# Shaping a minibinder against ribosomal protein uS9

The surface this binder covers is a mostly helical patch of small ribosomal subunit protein uS9 from Streptococcus pyogenes, where exposed hydrophobic side chains lie among polar and charged ones.

The target sequence is: MAQAQYAGTGRRKNAVARVRLVPGTGKITVNKKDVEEYIPHADLRLIINQPFAVTSTEGSYDVFVNVVGGGYGGQSGAIRHGIARALLQVDPDFRDSLKRAGLLTRDARMVERKKPGLKKARKASQFSKR

The 64-residue minibinder starts as: DEEYRESIRRFARVLLELVRGQGLSIEQLVQEFYRQAKINGLEVRLSDEELAEIIREQMRKLEQ

Computed backbone of the complex, before any changes:
């Protein structure tokens, strides 16, 4: 066991990302491609790097990701979530920073404002017979 | 070129969400935009004034 690895699985919509962090220089590889090659949209790469920004660990780890499902937006969110969970293995003290930024949950701030079970097509729709 | 400007708008929107509630001035937002763009591999080919205009536009959209 020559080098520590920290793992986390992230999810967003239909995307699932398996993330591994190893001590390194900040290189991110996604599905065997450089992140700039795999996700050519800089705004999505900004999203991916958020966990490192809030824990002040930018440039400390190389990241290896296997991601499936969803589109680039969902995959970027899944990768972000997986990195955040892997950082908890690095140092449990990161939990407060990651939680305050909402990076350990599925965008709870946006989901909490949605009306769960929004009344679509309920059997008792009042416009029926109208 | 329109794709480039749209990528700048998207990046600005994400940046504004990231710094939401920090009360940054437009000058501070331009500086933070440039810093994050360098880190994330976004080439900025706009003047500071053009970038500020785009950031203000995105701020107005987020207030809607």
């Amino acid at each position: 066991m020559a080098q520590a690895q920290y793992a986390g699985t992230g999810r967003r919509k239909n995307a699932v990302a398996r993330v591994r962090l190893v001590p390194g220089t900040g290189k991110i590889t996604v599905n065997k491609k450089d992140v700039e090659e795999y996700i050519p949209h800089a705004d999505l790469r900004l999203i991916i790097n958020q966990p490192f920004a809030v824990t002040s660990t930018e440039g400390s780890y190389d990241v290896f990701v296997n991601v499936v499902g969803g589109g680039y937006g969902g995959q970027s969110g899944a990768i972000r979530h997986g990195i955040a969970r892997a950082l908890l293995q690095v140092d449990p003290d990161f939990r407060d920073s990651l939680k305050r930024a909402g990076l350990l949950t599925r965008d709870a701030r946006m989901v909490e404002r949605k009306k769960p079970g929004l009344k679509k097509a309920r059997k008792a729709s009042q416009f029926s017979k109208r | 070129d329109e794709e480039y400007r749209e990528s700048i708008r998207r990046f600005a929107r994400v940046l504004l969400e990231l710094v939401r509630g920090q009360g940054l001035s437009i000058e501070q937002l331009v500086q933070e935009f440039y810093r994050q763009a360098k880190i994330n591999g976004l080439e900025v080919r706009l003047s500071d004034e053009e970038l500020a205009e785009i950031i203000r536009e995105q701020m107005r959209k987020l207030e809607q």

Every structure and binding outcome here comes from computation, with no experimental measurement behind it.

On the binder's first helix, Arg10 forms a salt bridge with target Asp43, while Phe11, Val14 and Leu18 together cover target Ala42, Asp43, Leu46, Ile47 and Gln50. Gln36 and Asn40 on its second helix meet target Leu46, and Leu42 in the following loop touches target Ala42. Each design makes substitutions in the parent sequence, meaning the best binder so far.

## The helices around target Leu46

Binder Val14 rests on target Leu46 and Ile47, while Asn40 touches target Leu46 and hydrogen-bonds to Arg45 and Asn49. Would p.Val14Ala with p.Asn40Phe help or hurt the predicted interaction?

It hurts, in the model. The binder shifts, Phe40 lies against target Arg45, Leu46 and Asn49, and binder Glu17 pairs with target Arg80. Binder Gln36 and Leu42 lose their contacts, however, which may outweigh those gains.

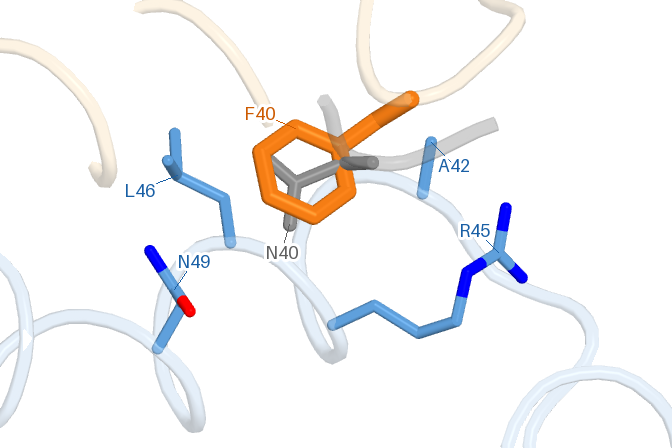
The p.Asn40Phe site with target Ala42, Arg45, Leu46 and Asn49, showing the old side chain in gray, the new one in orange and target residues in blue. Throughout, dashed lines are the polar contacts of just the one model drawn; only those that persist from model to model count as bonds in the text.

Binder Arg10, Phe11 and Val14 cover the patch around target Asp43 and Leu46, and loop residue Gly41 grazes target Glu36 and Arg45. Would ordering p.Arg10Lys, p.Phe11Asn, p.Val14Lys and p.Gly41Glu give you a better predicted binder?

No, a far worse one is predicted. The model cannot place it reliably. Replacing two hydrophobic side chains with polar ones plausibly spoils the central packing, though no single substitution can be blamed.

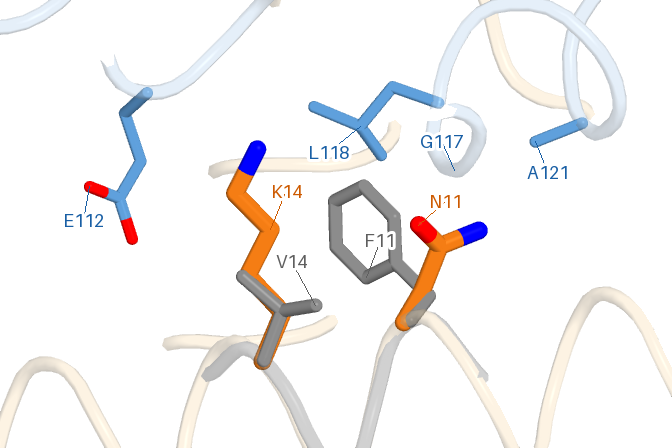
The p.Phe11Asn and p.Val14Lys sites, with the old binder overlaid on the new pose, and target Glu112, Gly117, Leu118 and Ala121.

On the binder's second helix, Ile39 only brushes target Glu58. Could you say whether p.Ile39Lys and p.Gly41Lys at the rim, joined by p.Val14Ala and p.Asn40Phe over target Leu46, are likely to hurt the interaction?

No, they are predicted to help, and this design becomes the parent sequence. In a shifted pose, Lys39 forms a salt bridge with target Glu58 and Lys41 with target Glu36, while Phe40 covers target Arg45, Leu46 and Asn49. Since Ala14 and Phe40 fare worse without them, the lysines jointly make the difference, probably by matching the acidic rim.

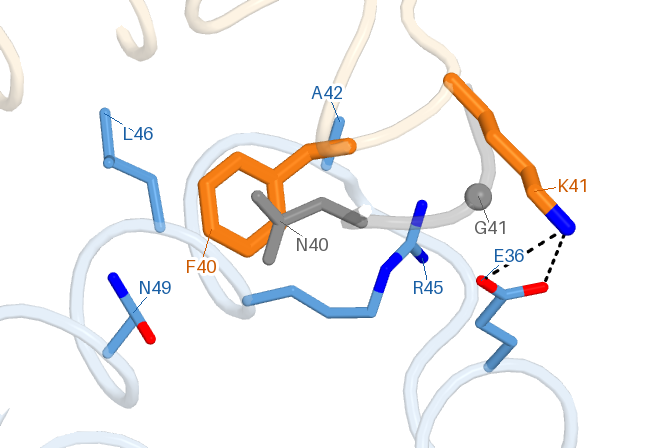
The p.Asn40Phe and p.Gly41Lys sites with target Glu36, Ala42, Arg45, Leu46 and Asn49.

## The edge near target Gln50

Binder Leu18 leans on target Gln50, while Lys61 on the third helix has no lasting contact. Put plainly, does p.Leu18Val with p.Lys61Leu help or harm modelled binding?

It helps modelled binding, and both substitutions join the parent sequence. Val18 still meets target Gln50, and Leu61 stays off the target. As the pose moves, binder Ala14 gains target Asp43 and binder Leu42 leaves target Ala42. The smaller valine may let the helix settle differently, but its effect is not isolated.

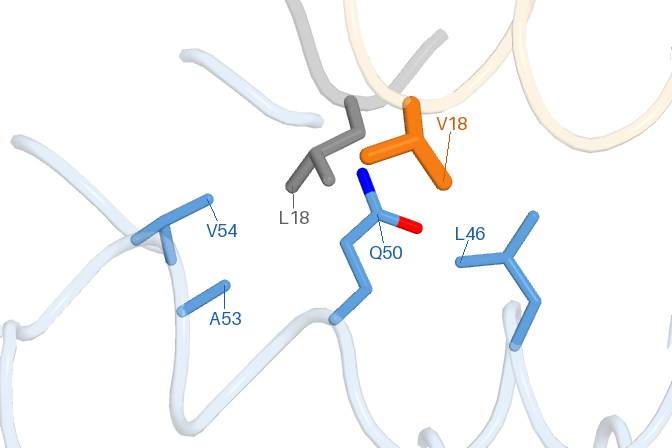
The p.Leu18Val site with target Leu46, Gln50, Ala53 and Val54.

Binder loop residue Arg20 skims target Arg100, Ala101 and Gly102, and Tyr34 on the second helix has no steady partner. Would p.Arg20Ala with p.Tyr34Arg help or hurt the predicted interaction?

Neither, really: the prediction is about level, and the parent sequence stays. Ala20 and binder Glu17 reach target Lys114, while Arg34 remains unengaged. These added contacts bring no evident benefit.

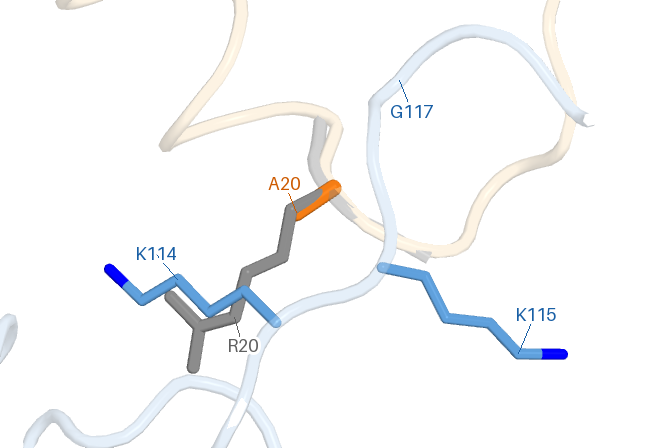
The p.Arg20Ala site, with the old binder overlaid on the new pose, and target Lys114, Lys115 and Gly117.

Binder Val18 touches target Gln50, Phe40 covers target Leu46, and Lys39 and Lys41 pair with the target's rim glutamates. Would ordering p.Val18Ile, p.Lys39Ile, p.Phe40Asn and p.Lys41Gly give you a better predicted binder?

No, a much worse one by computation. Ile18 spreads across target Leu46, Ile47 and Gln50, and Asn40 recovers its hydrogen bond to target Asn49, but the pose shifts and both rim salt bridges vanish. Losing those and the aromatic ring probably costs more than the new contacts return.

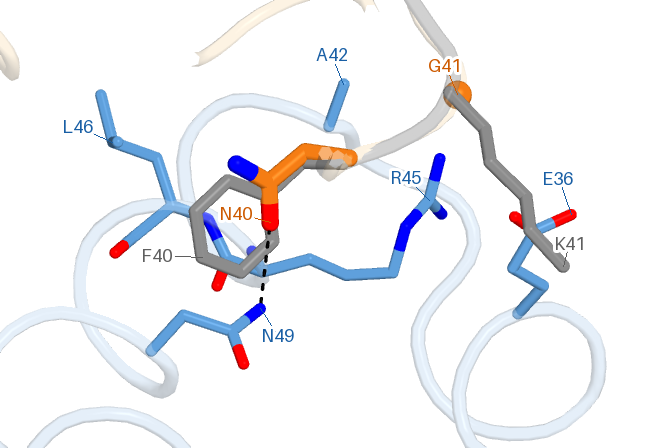
The p.Phe40Asn and p.Lys41Gly sites, with the old binder overlaid on the new pose, and target Glu36, Ala42, Arg45, Leu46 and Asn49.

## The first helix and target Arg80

Glu17 on the binder's first helix forms a salt bridge with target Arg80, while Leu62 on the third has no stable contact. Is p.Glu17Met with p.Leu62Ala likely to hurt the interaction?

Yes, it is predicted to hurt. Met17 only grazes target Gln50 and Arg80, and Ala62 finds no partner. The missing charge pair is the likeliest cause, although Ala62 could affect the binder's own fold.

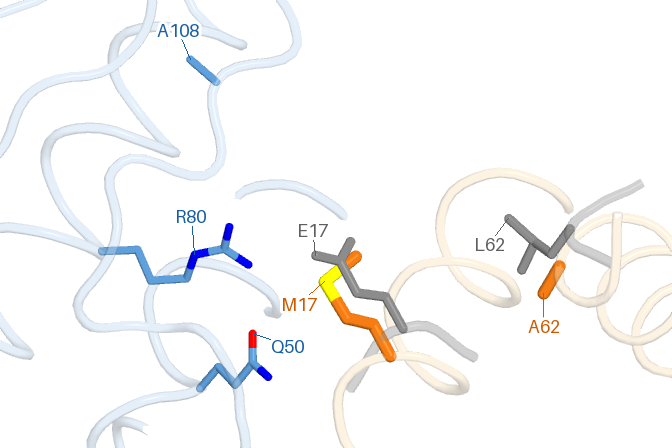
The p.Glu17Met and p.Leu62Ala sites with target Gln50, Arg80 and Ala108.

Binder Glu17 and Lys39 pair with target Arg80 and Glu58, respectively. Does p.Glu17Tyr with p.Lys39Ser help or harm expected binding?

It harms expected binding greatly. Tyr17 makes only glancing contacts around target Arg80, and Ser39 has no steady partner. Neither neutral side chain can replace a salt bridge, which probably explains the drop.

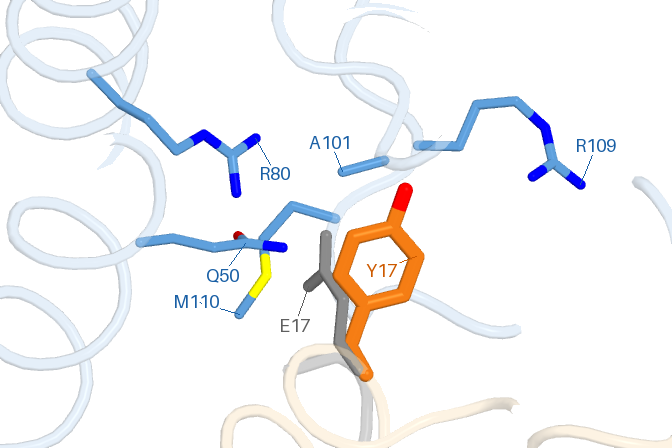
The p.Glu17Tyr site, with the old binder overlaid on the new pose, and target Gln50, Arg80, Ala101, Arg109 and Met110.

Alongside those same salt bridges, binder Ala14 sits against target Asp43 and Ile47, and Val18 against target Gln50. Would p.Ala14Val, p.Glu17Met, p.Val18Ile and p.Lys39Ile help or hurt the predicted interaction?

They hurt badly in the model, which finds no dependable arrangement. Removing two charge pairs while adding bulk to the first helix may be responsible, but there are no reliable contacts to check.

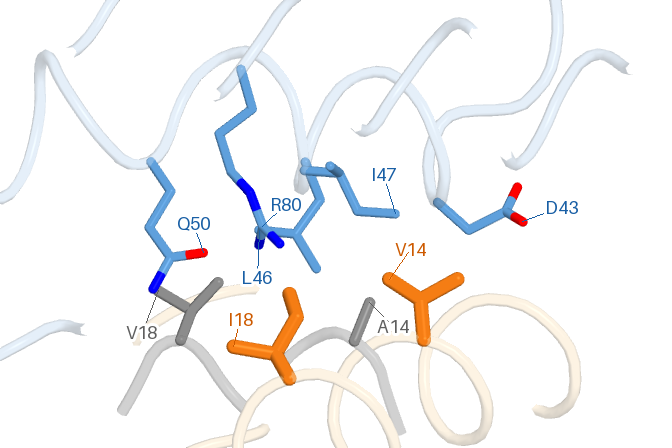
The p.Ala14Val and p.Val18Ile sites with target Asp43, Leu46, Ile47, Gln50 and Arg80.

Binder Glu17 holds target Arg80, whereas Arg20 hardly reaches the area around target Ala101. Would ordering p.Glu17Met with p.Arg20Glu give you a better predicted binder?

No, a worse one is predicted. The binder moves, bringing Met17 onto target Val111 and Glu112. Glu20 forms a salt bridge with target Arg113 and hydrogen-bonds to the backbone of target Gly117 and Leu118. These contacts toward the target's C-terminus apparently fail to replace the Arg80 pairing.

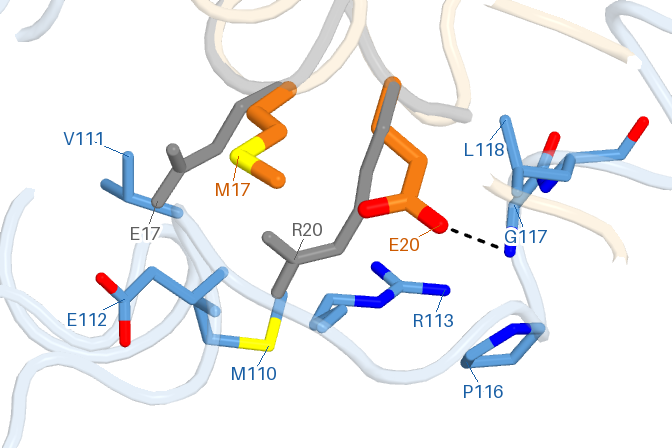
The p.Arg20Glu and p.Glu17Met sites, with the old binder overlaid on the new pose, and target residues including Val111, Glu112, Arg113, Gly117 and Leu118.

## The central patch and its flanks

Binder Phe11 and Phe40 share target Leu46, Ala14 meets target Asp43 and Ile47, and Arg20 skims target Ala101. Could you say whether p.Phe11Trp, p.Ala14Lys, p.Arg20Ala and p.Phe40Val are likely to hurt the interaction?

Yes, the predicted damage is severe, and no trustworthy pose emerges. Ala20 is tolerated in an earlier design, so suspicion falls on the three central substitutions. Both designs containing Lys14 lack a reliable pose, hinting that a long, charged side chain fits poorly there.

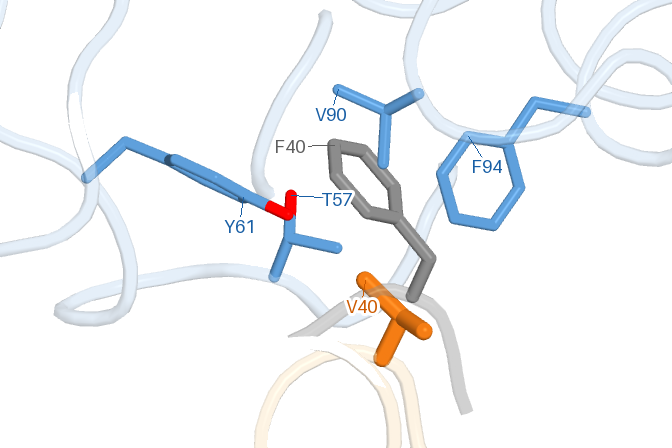
The p.Phe40Val site, with the old binder overlaid on the new pose, and target Thr57, Tyr61, Val90 and Phe94.

Binder Glu17, Val18 and Lys39 meet target Arg80, Gln50 and Glu58, respectively, while binder Tyr34 is unengaged. Do p.Glu17Met, p.Val18Ile, p.Tyr34Arg and p.Lys39Ile help or harm modelled binding?

They harm it, by computation. Met17 finds target Glu112 and Ile18 touches target Leu46 and Gln50, but both salt bridges go. The similar design with Val14 and Tyr34 falls further, suggesting that alanine suits position 14 better in this setting.

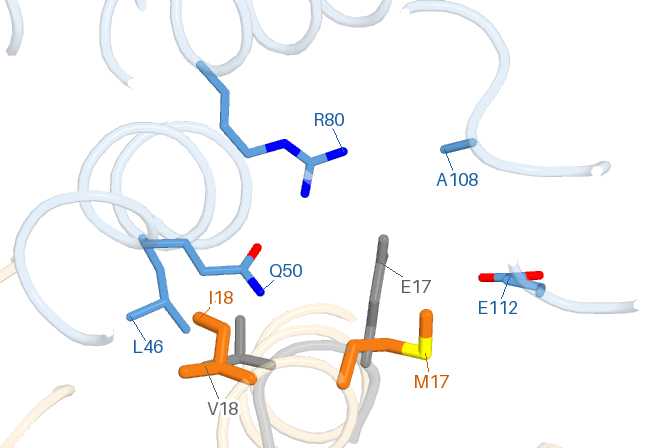
The p.Val18Ile and p.Glu17Met sites with target Leu46, Gln50, Arg80, Ala108 and Glu112.

## The binder's ends and second helix

Neither Asp1 at the binder's N-terminus nor Glu63 on its third helix keeps contact with the target. Would p.Asp1Ser with p.Glu63Ala help or hurt the predicted interaction?

It helps in the prediction, and both substitutions enter the parent sequence. Ser1 and Ala63 also stay off the target, so contacts do not explain the gain. Removing two negative charges might suit a target rich in lysine and arginine.

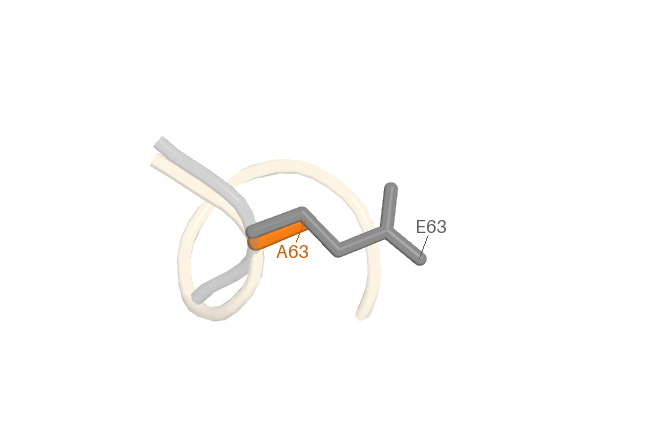
The p.Glu63Ala site, with no target residue near enough to draw.

Binder Arg20 now just brushes target Ala101, and Gln36 rests on target Leu46. Would ordering p.Arg20Asn with p.Gln36Tyr give you a better predicted binder?

No, a roughly equivalent one is predicted, so the parent sequence stands. Asn20 has no lasting contact, while Tyr36 keeps target Leu46 and adds a hydrogen bond to target Glu58. That bond may add little because binder Lys39 already engages the same glutamate.

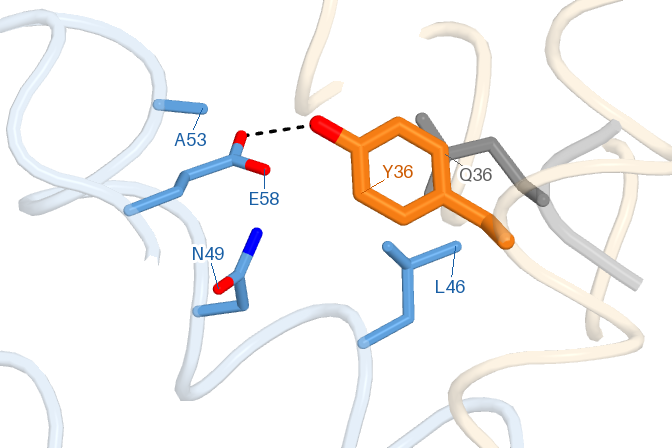
The p.Gln36Tyr site with target Leu46, Asn49, Ala53 and Glu58.

Binder Phe40 lies across target Arg45, Leu46 and Asn49, with Arg20 still at the fringe of target Ala101. Is p.Arg20Tyr with p.Phe40Trp likely to hurt the interaction?

Yes, a large loss is predicted. Trp40 keeps the backbone hydrogen bond to target Arg45 but no longer nestles against it, and Tyr20 hydrogen-bonds to the backbone of target Leu118. The shifted binder loses the contacts of its Glu17 with target Arg80 and its Gln36 with target Leu46. Either the larger ring or the new loop contact could be displacing it.

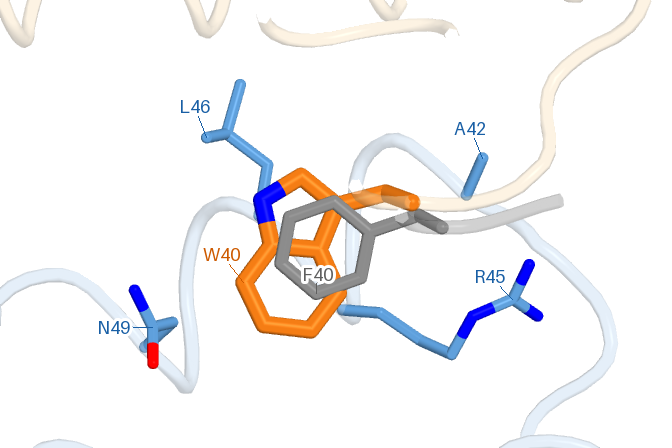
The p.Phe40Trp site with target Ala42, Arg45, Leu46 and Asn49.

## The whole interface

The best design carries p.Asp1Ser, p.Val14Ala, p.Leu18Val, p.Ile39Lys, p.Asn40Phe, p.Gly41Lys, p.Lys61Leu and p.Glu63Ala. It has a confidently modelled interface and is predicted to bind far better than the start.

Its sequence is: SEEYRESIRRFARALLEVVRGQGLSIEQLVQEFYRQAKKFKLEVRLSDEELAEIIREQMRLLAQ

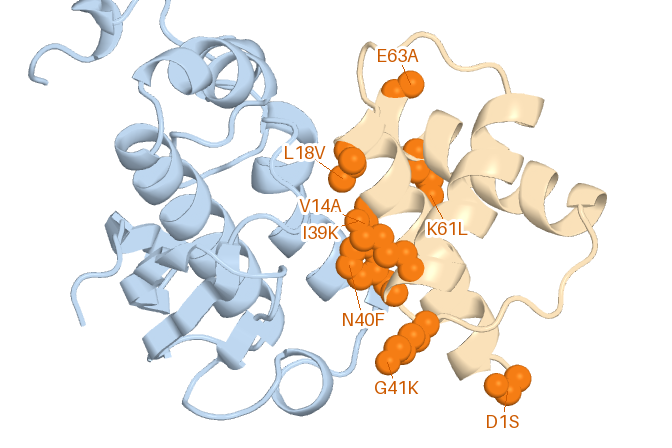
The final complex, with the target in pale blue, the binder in pale orange and side chains that differ from the start as orange spheres.

The predictions favor a snug hydrophobic center surrounded by complementary charges. Binder Phe11 and Phe40, assisted by Gln36, cover target Leu46 and its neighbors, while compact Ala14 and Val18 sit against target Asp43 and Gln50. Around them, the binder presents positive side chains at 10, 39 and 41 for target Asp43, Glu58 and Glu36, and a negative one at 17 for target Arg80. Phe40 appears in an improvement only with its flanking lysines, so the three are best kept together.

Binder positions 20, 34 and 36 tolerate some variation, and the predictions favor less acidic ends. They disfavor designs that neutralize 17 or 39, put lysine at 14, or replace the central phenylalanines, although all of this evidence comes from combined substitutions. New contacts toward the target's C-terminus bring no predicted gain and are a poor trade for the salt bridges around the central patch.